Client: What is the target, and how does the starting design sit on it?

The target is a DUF4437 domain-containing protein from Eubacteriales, possibly a single domain of it: MYEHKLVVDPETGMTIKQIRYPKGCMIPLHTHHCAHSIYVLKGTLVTSHGTFGPGEFVWHDEGVEMTHGASDEEDVDILFITNKALDMNYL

The starting design is an 86-residue minibinder: SEEFMQFSRADLIEILEMMEKGLKSVLKKKPSKSVKRALRNIRAIKKIVERMSDSSISKSASRAKRRPPSAYVVFGEKGLVLALRR

Predicted starting complex, target first:
Amino acid sequence: MYEHKLVVDPETGMTIKQIRYPKGCMIPLHTHHCAHSIYVLKGTLVTSHGTFGPGEFVWHDEGVEMTHGASDEEDVDILFITNKALDMNYL
Amino acid sequence: SEEFMQFSRADLIEILEMMEKGLKSVLKKKPSKSVKRALRNIRAIKKIVERMSDSSISKSASRAKRRPPSAYVVFGEKGLVLALRR
Repeated sequence: MYEHKLVVDPETGMTIKQIRYPKGCMIPLHTHHCAHSIYVLKGTLVTSHGTFGPGEFVWHDEGVEMTHGASDEEDVDILFITNKALDMNYL
Repeated sequence: SEEFMQFSRADLIEILEMMEKGLKSVLKKKPSKSVKRALRNIRAIKKIVERMSDSSISKSASRAKRRPPSAYVVFGEKGLVLALRR
């Protein structure tokens, strides 16, 4: 996967990133210590909780377990928006 | 692979405002602490973006067509995932 930071607030850690999941790329089961939103820009986001298309978004509270990525058919571009500094905890 | 989509400050604000509108609509139908937390985050980061210049963000944008805010709700083990209509 590929990512680019658009916004980082040093006081709060709040962040907006662009992320691209190449087709077939799935991030395994993980959690974050931050709450966050995912807004779909292009393609179909595949998650353990369902699929989302362009213009749709989902909020995850802190500590929600998830997988997400792209199907084998197309890349996915998203905005990833956090309420504080981002971390990653694989399970 | 394609280059990343570039965003202006206005593009980000538009997306954040669409997300804010969707969150308000869900909160009105089904008050919840998770939706309030999401709305607080979106409002806070919108204020941060409003203070930035376009040079701090991508100079131009090419992006997916604008649509009414919509999302599928996902309930996680540790909290409520936000619900929006398509």

Consultant: Every structure and outcome here is a prediction, with no affinity measurement behind it. The binder's opening loop lies against target Leu6, Gln18 and Arg20. Helix 1 covers target Tyr39 and Phe57, helix 2 runs across target Met14, Trp59 and Asp61, and strand 2 meets target Phe57 and Val58.

Client: What does the mutation L84K do? Binder Leu84, in strand 2, rests against target Phe57.

Consultant: It brings a predicted gain and becomes the working design. Lys84 lies along target Phe52, hydrogen-bonds to the target's Thr51 backbone and forms a salt bridge with its Glu56. A long chain with a positive tip probably suits this mixed aromatic and acidic patch.

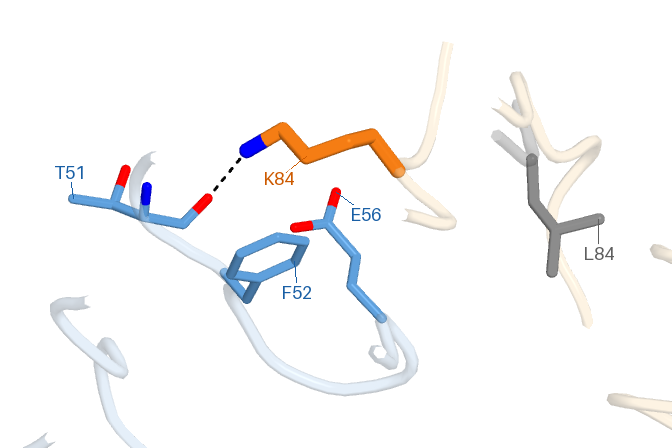
L84K beside target Thr51, Phe52 and Glu56, with the old side chain gray, the new one orange and target residues blue. In every panel, a dashed line is a polar contact in that particular model; the text goes by what most predictions agree on, which may be fewer bonds.

Client: And R37I? Binder Arg37, in helix 2, makes a salt bridge with target Asp61.

Consultant: The modelled interaction gets weaker. Ile37 touches target Trp59 instead, and the binder shifts. That nonpolar contact apparently cannot replace the charge pair.

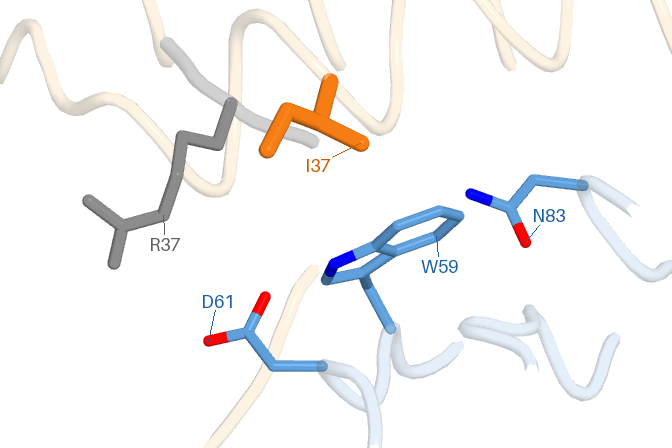
R37I with target Trp59, Asp61 and Asn83.

Client: What about L23Q/I48M/E77G? Leu23 in helix 1 touches target Phe57, Ile48 in helix 2 meets target Asp9, Thr12 and Met14, and Glu77 in strand 1 grazes target His49.

Consultant: Together they are predicted to diminish binding. Gln23 still reaches target Phe57, Met48 trades target Thr12 and Met14 for Val7, and Gly77 makes little contact. The pose moves, perhaps because the helices fit less snugly.

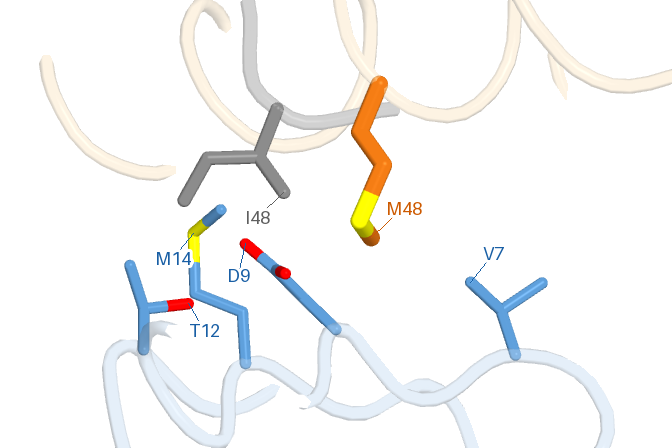
I48M with target Val7, Asp9, Thr12 and Met14.

Client: How does M5F/M19F/V49F fare? Met5 in the opening loop bonds through its backbone to target Gln18, Met19 in helix 1 contacts target Tyr39 and Phe57, and Val49 in helix 2 skims target Met14 and Ile16.

Consultant: The predicted loss is large. Phe5 and Phe49 add contacts and Phe19 keeps the old ones, but binder Leu23 and Tyr72 lose target Phe57. The added bulk may disturb neighbouring packing.

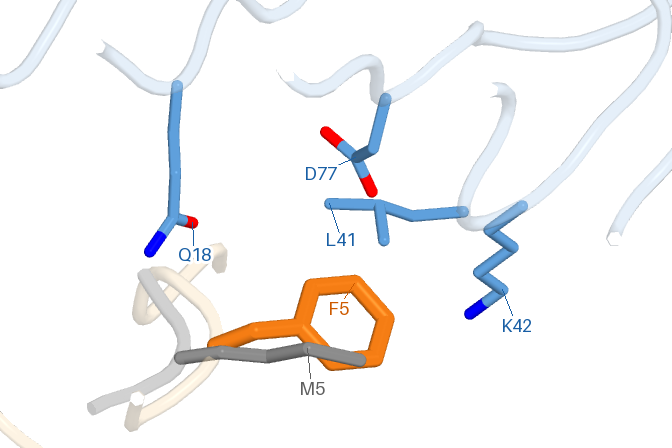
M5F with target Gln18, Leu41, Lys42 and Asp77.

Client: And I42D/I45Q/K84L? In helix 2, Ile42 touches target Trp59, while Ile45 nestles among target Met14, Trp59 and Ile81. Lys84 pairs with target Glu56.

Consultant: This design shows a predicted loss and a shifted pose. Asp42 and Gln45 both let go of target Trp59, although Gln45 bonds to the target's Thr82 backbone. Polar groups probably suit this greasy patch poorly, but Leu84 also undoes the earlier gain, so the cause is unresolved.

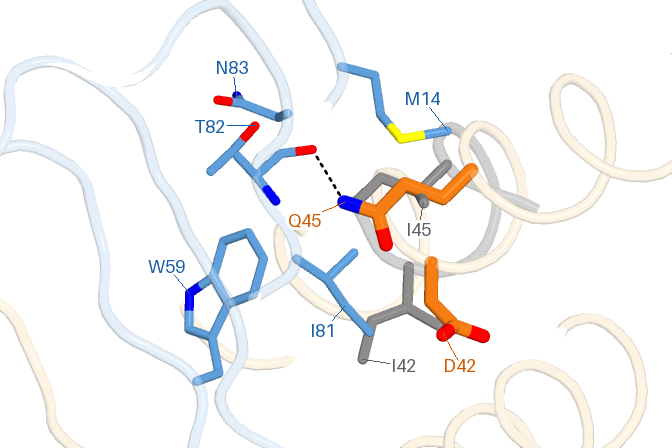
I45Q and I42D with target Met14, Trp59, Ile81, Thr82 and Asn83.

Client: What happens with M52P/S60T/L82D? Among the loop residues, Met52 touches target Val7 and Ser60 has no lasting contact. Leu82 in strand 2 meets target His49, Phe52 and Val58.

Consultant: Predicted binding weakens. None of the new residues holds the target, and the binder moves. Asp82 may be unwelcome on a largely nonpolar surface, or Pro52 may distort its loop.

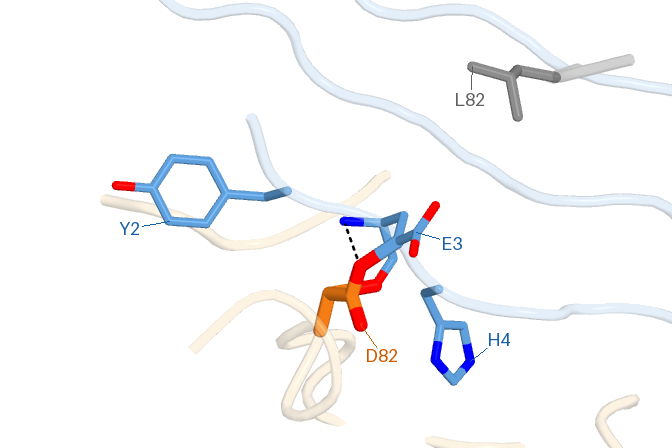
L82D, with the old binder overlaid on the new pose and target Tyr2, Glu3 and His4 drawn.

Client: How about E2R/F4T/M18R? In the opening loop, Glu2 brushes target Arg20, and Phe4 spreads over target Tyr2, Glu3, His4, Gln18 and Arg20. Met18 in helix 1 grazes target Tyr39.

Consultant: Predicted binding is essentially unchanged, so the working design stays. Arg2 and Thr4 contribute little contact, while Arg18 hydrogen-bonds to target Tyr39. Either the ring at binder position 4 is dispensable or new contacts offset its removal.

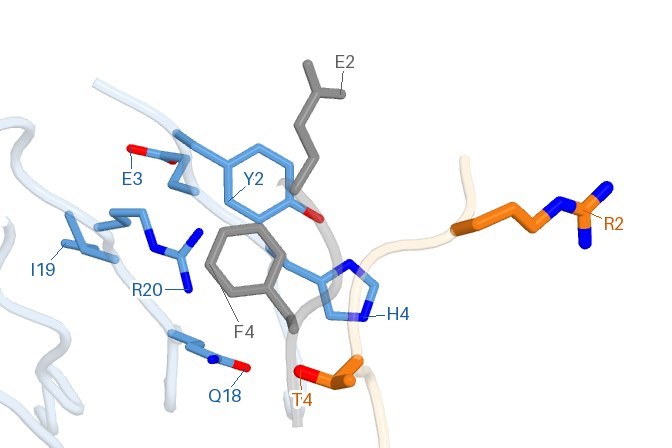
F4T and E2R with target Tyr2, Glu3, His4, Gln18, Ile19 and Arg20.

Client: And M18E/M19Q/L80V? Met18 and Met19 both lie by target Tyr39, with Met19 also on target Phe57. Leu80 in strand 2 touches target His49, His60 and Val64.

Consultant: The set is predicted to boost binding and is carried forward as the working design. Glu18 hydrogen-bonds to target Tyr39, Gln19 bonds to target Ser37 while keeping its aromatic neighbours, and Val80 retains the target histidines. Satisfying those hydroxyl groups plausibly helps, though no mutation can be credited alone.

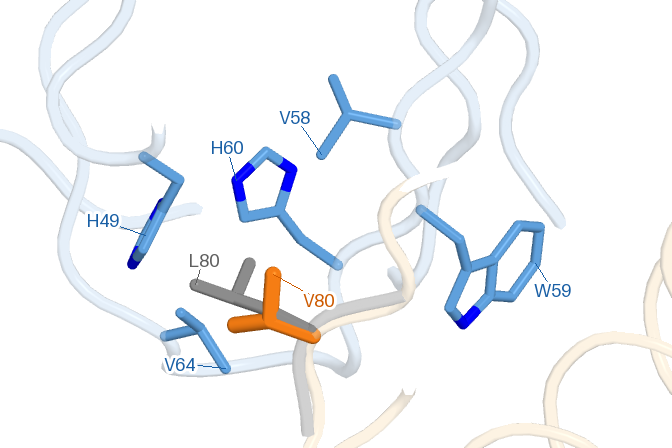
L80V with target His49, Val58, Trp59, His60 and Val64.

Client: What does F4H/I15W/G79N do? Phe4 covers the target's first strand, Ile15 in helix 1 touches target Tyr39 and Leu79, and loop residue Gly79 pairs backbones with target Asp61.

Consultant: The modelled interaction gets much weaker. His4 and Asn79 lose hold, while Trp15 extends to target Phe57 and Ile81. The pose shifts and binder Gln19 loses its hydrogen bond, suggesting crowding by tryptophan or a loop that needs glycine's flexibility.

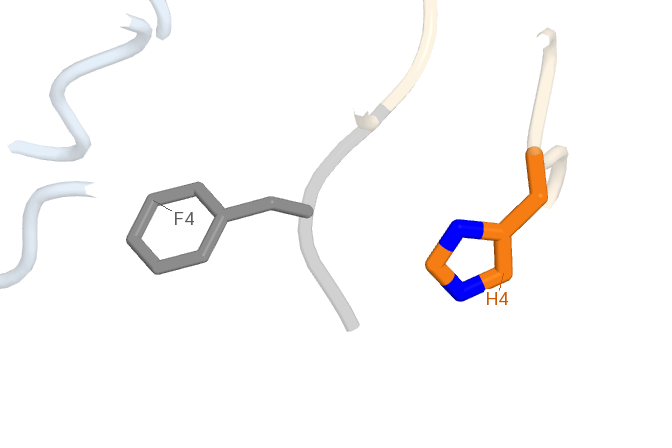
F4H, with the old binder overlaid on the new pose and no target residue close enough to draw.

Client: And Q19Y/V80L/L82R? Gln19 bonds to target Ser37, Val80 touches target His49 and His60, and Leu82 rests on target Phe52.

Consultant: A large predicted loss follows. Tyr19 keeps the bond and reaches target Trp59, Leu80 drops target His60, and Arg82 pairs with target Glu56. Binder Leu16, Leu23 and Arg37 all lose contacts, so the larger residues may be displacing their neighbours.

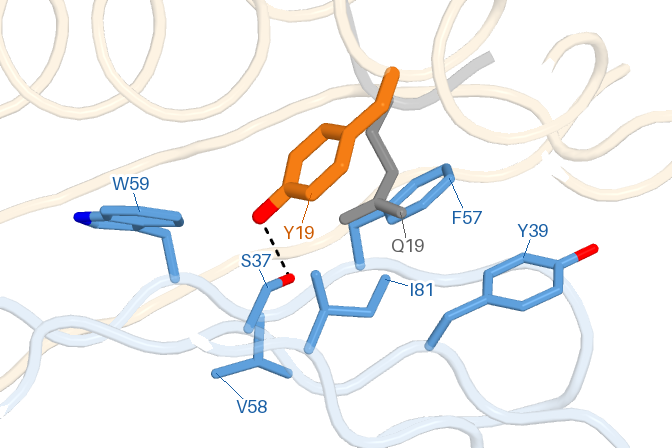
Q19Y with target Ser37, Tyr39, Phe57, Val58, Trp59 and Ile81.

Client: What of F7D/E18Q/K84E? Phe7 in the opening loop sits among target Leu6, Gln18, Leu41 and Leu79. Glu18 bonds to target Tyr39, and Lys84 to target Glu56.

Consultant: These are predicted to diminish binding. Gln18 on the binder keeps its bond, but Asp7 and Glu84 disengage and the pose changes. Target Glu56 probably repels Glu84, and the target's leucines offer aspartate little.

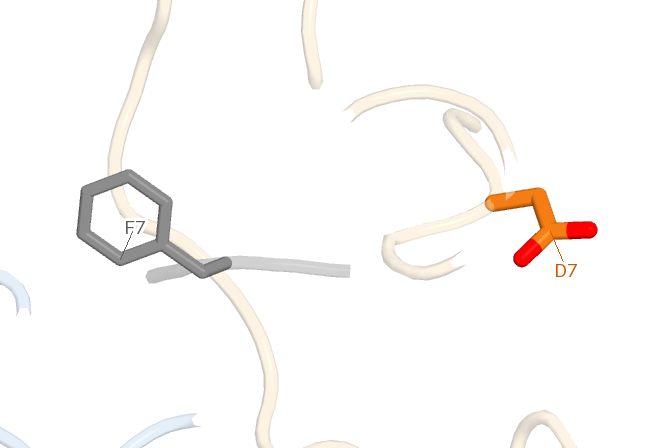
F7D, with the old binder overlaid on the new pose and no target residue within drawing range.

Client: And E3D/V81E/R85Q? Loop residue Glu3 skims target Arg20. In strand 2, Val81 pairs backbones with target Trp59 and touches its side, while Arg85 bonds to target Gly55 and Glu56.

Consultant: The result is a predicted loss. Asp3 gains a backbone bond to target Arg20, but Glu81 and Gln85 detach as the binder shifts. Disrupted strand pairing is the likely cost.

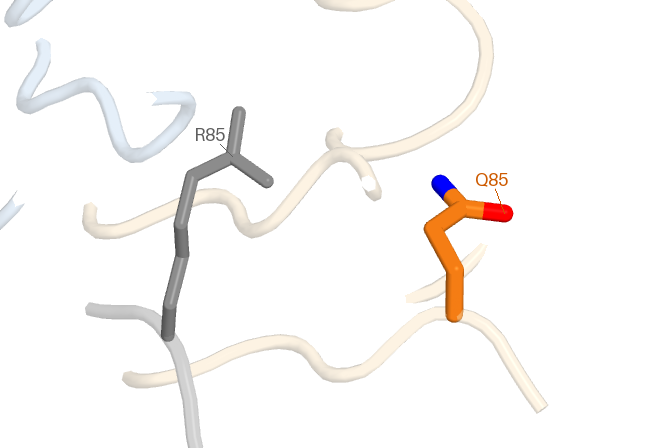
R85Q, with the old binder overlaid on the new pose and no target residue near enough to show.

Client: How does F4M/L82I/K84S compare? Phe4 lies over the target's first strand, Leu82 touches target Phe52, and Lys84 engages target Thr51, Phe52 and Glu56.

Consultant: The modelled interaction weakens. Met4 keeps only target Gln18 and Arg20, and Ile82 adds target Val58. Ser84 hydrogen-bonds to target Glu56 but lacks lysine's reach and charge, which may explain the decline.

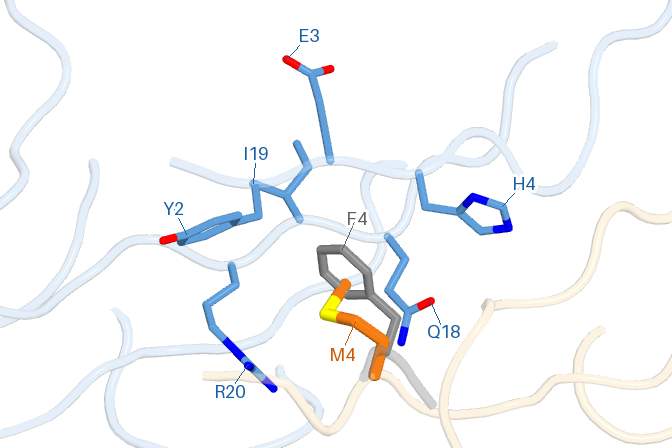
F4M with target Tyr2, Glu3, His4, Gln18, Ile19 and Arg20.

Client: What about F4E/N41L/K78W? Besides Phe4, this replaces Asn41 in helix 2, which touches target Trp59 and bonds to target Asn83, and loop residue Lys78, which grazes target Val64.

Consultant: Predicted binding falls sharply. Glu4 loses contact, Leu41 keeps target Trp59 without the hydrogen bond, and Trp78 adds little. The missing bond or an acid near target Glu3 could matter, but the contacts do not explain so large a drop.

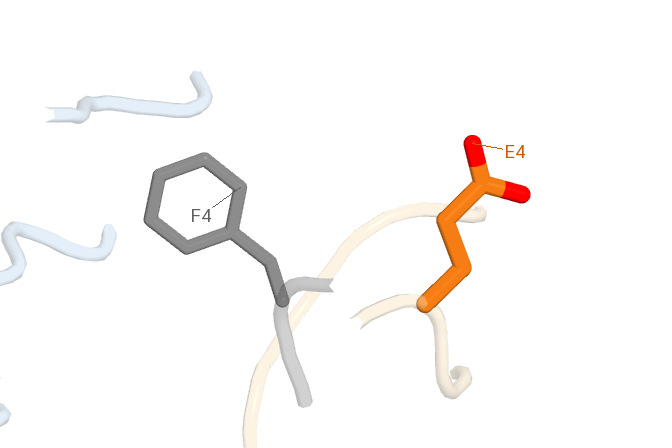
F4E, with the old binder overlaid on the new pose and no target residue close enough to draw.

Client: And R9K? Arg9 in helix 1 has no lasting target contact.

Consultant: The prediction stays about level. Lys9 also stays clear of the target and preserves the charge, which probably explains why.

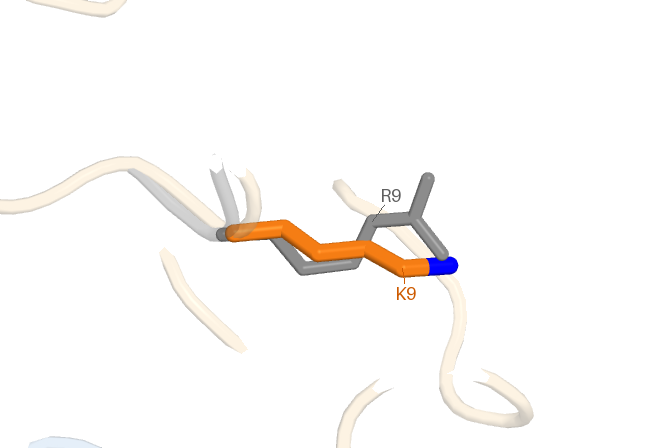
R9K, with no target residue within drawing range.

Client: What does F7V/S34A/L82A do? Phe7 sits among the target's leucines and Gln18, Ser34 in helix 2 makes no persistent contact, and Leu82 touches target Phe52.

Consultant: There is no appreciable predicted change. Val7 retains target Leu6 and Gln18, Ala34 stays free, and Ala82 still meets target Phe52. Smaller nonpolar residues seem adequate here.

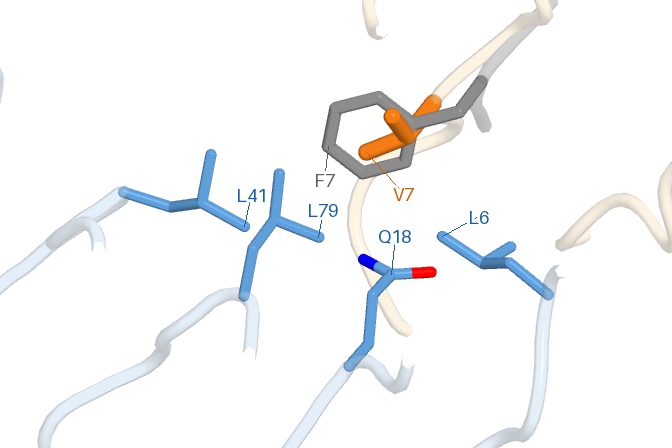
F7V with target Leu6, Gln18, Leu41 and Leu79.

Client: Which design comes out best overall?

Consultant: The one carrying M18E/M19Q/L80V/L84K, a predicted gain over the start with a confidently modelled interface: SEEFMQFSRADLIEILEEQEKGLKSVLKKKPSKSVKRALRNIRAIKKIVERMSDSSISKSASRAKRRPPSAYVVFGEKGVVLAKRR

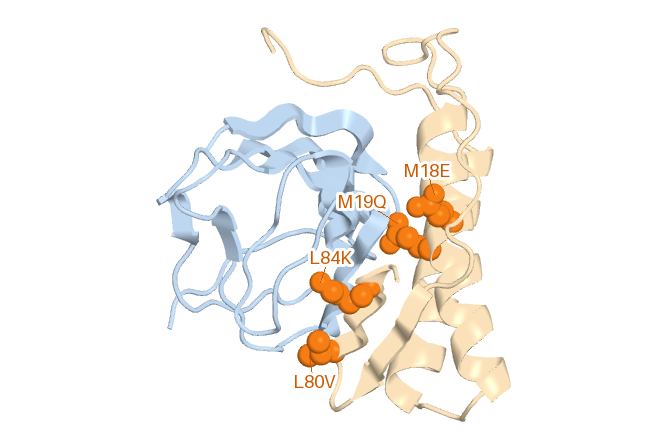
The final complex, with the target pale blue, the binder pale orange and side chains that differ from the start as orange spheres.

Client: So what does this target want from a binder?

Consultant: The predictions favor a binder strand paired along target Gly55 to Asp61, with Lys84 facing target Glu56 and Arg37 reaching target Asp61. Those binder residues have the clearest support, each from a single mutation.

Combined mutations suggest the rest. On the binder, the predictions favor hydrogen-bonding Glu18 and Gln19 by target Tyr39 and Ser37, nonpolar Ile42, Ile45 and Val81 around target Trp59, and keeping Asn41, Gly79, Val80 and Arg85. Binder positions 7 and 82 seem to accept smaller nonpolar side chains. Designs with new aromatic bulk at binder positions 15 or 19, or acids against nonpolar patches or target Glu56, fare worse in the predictions, even when they add contacts.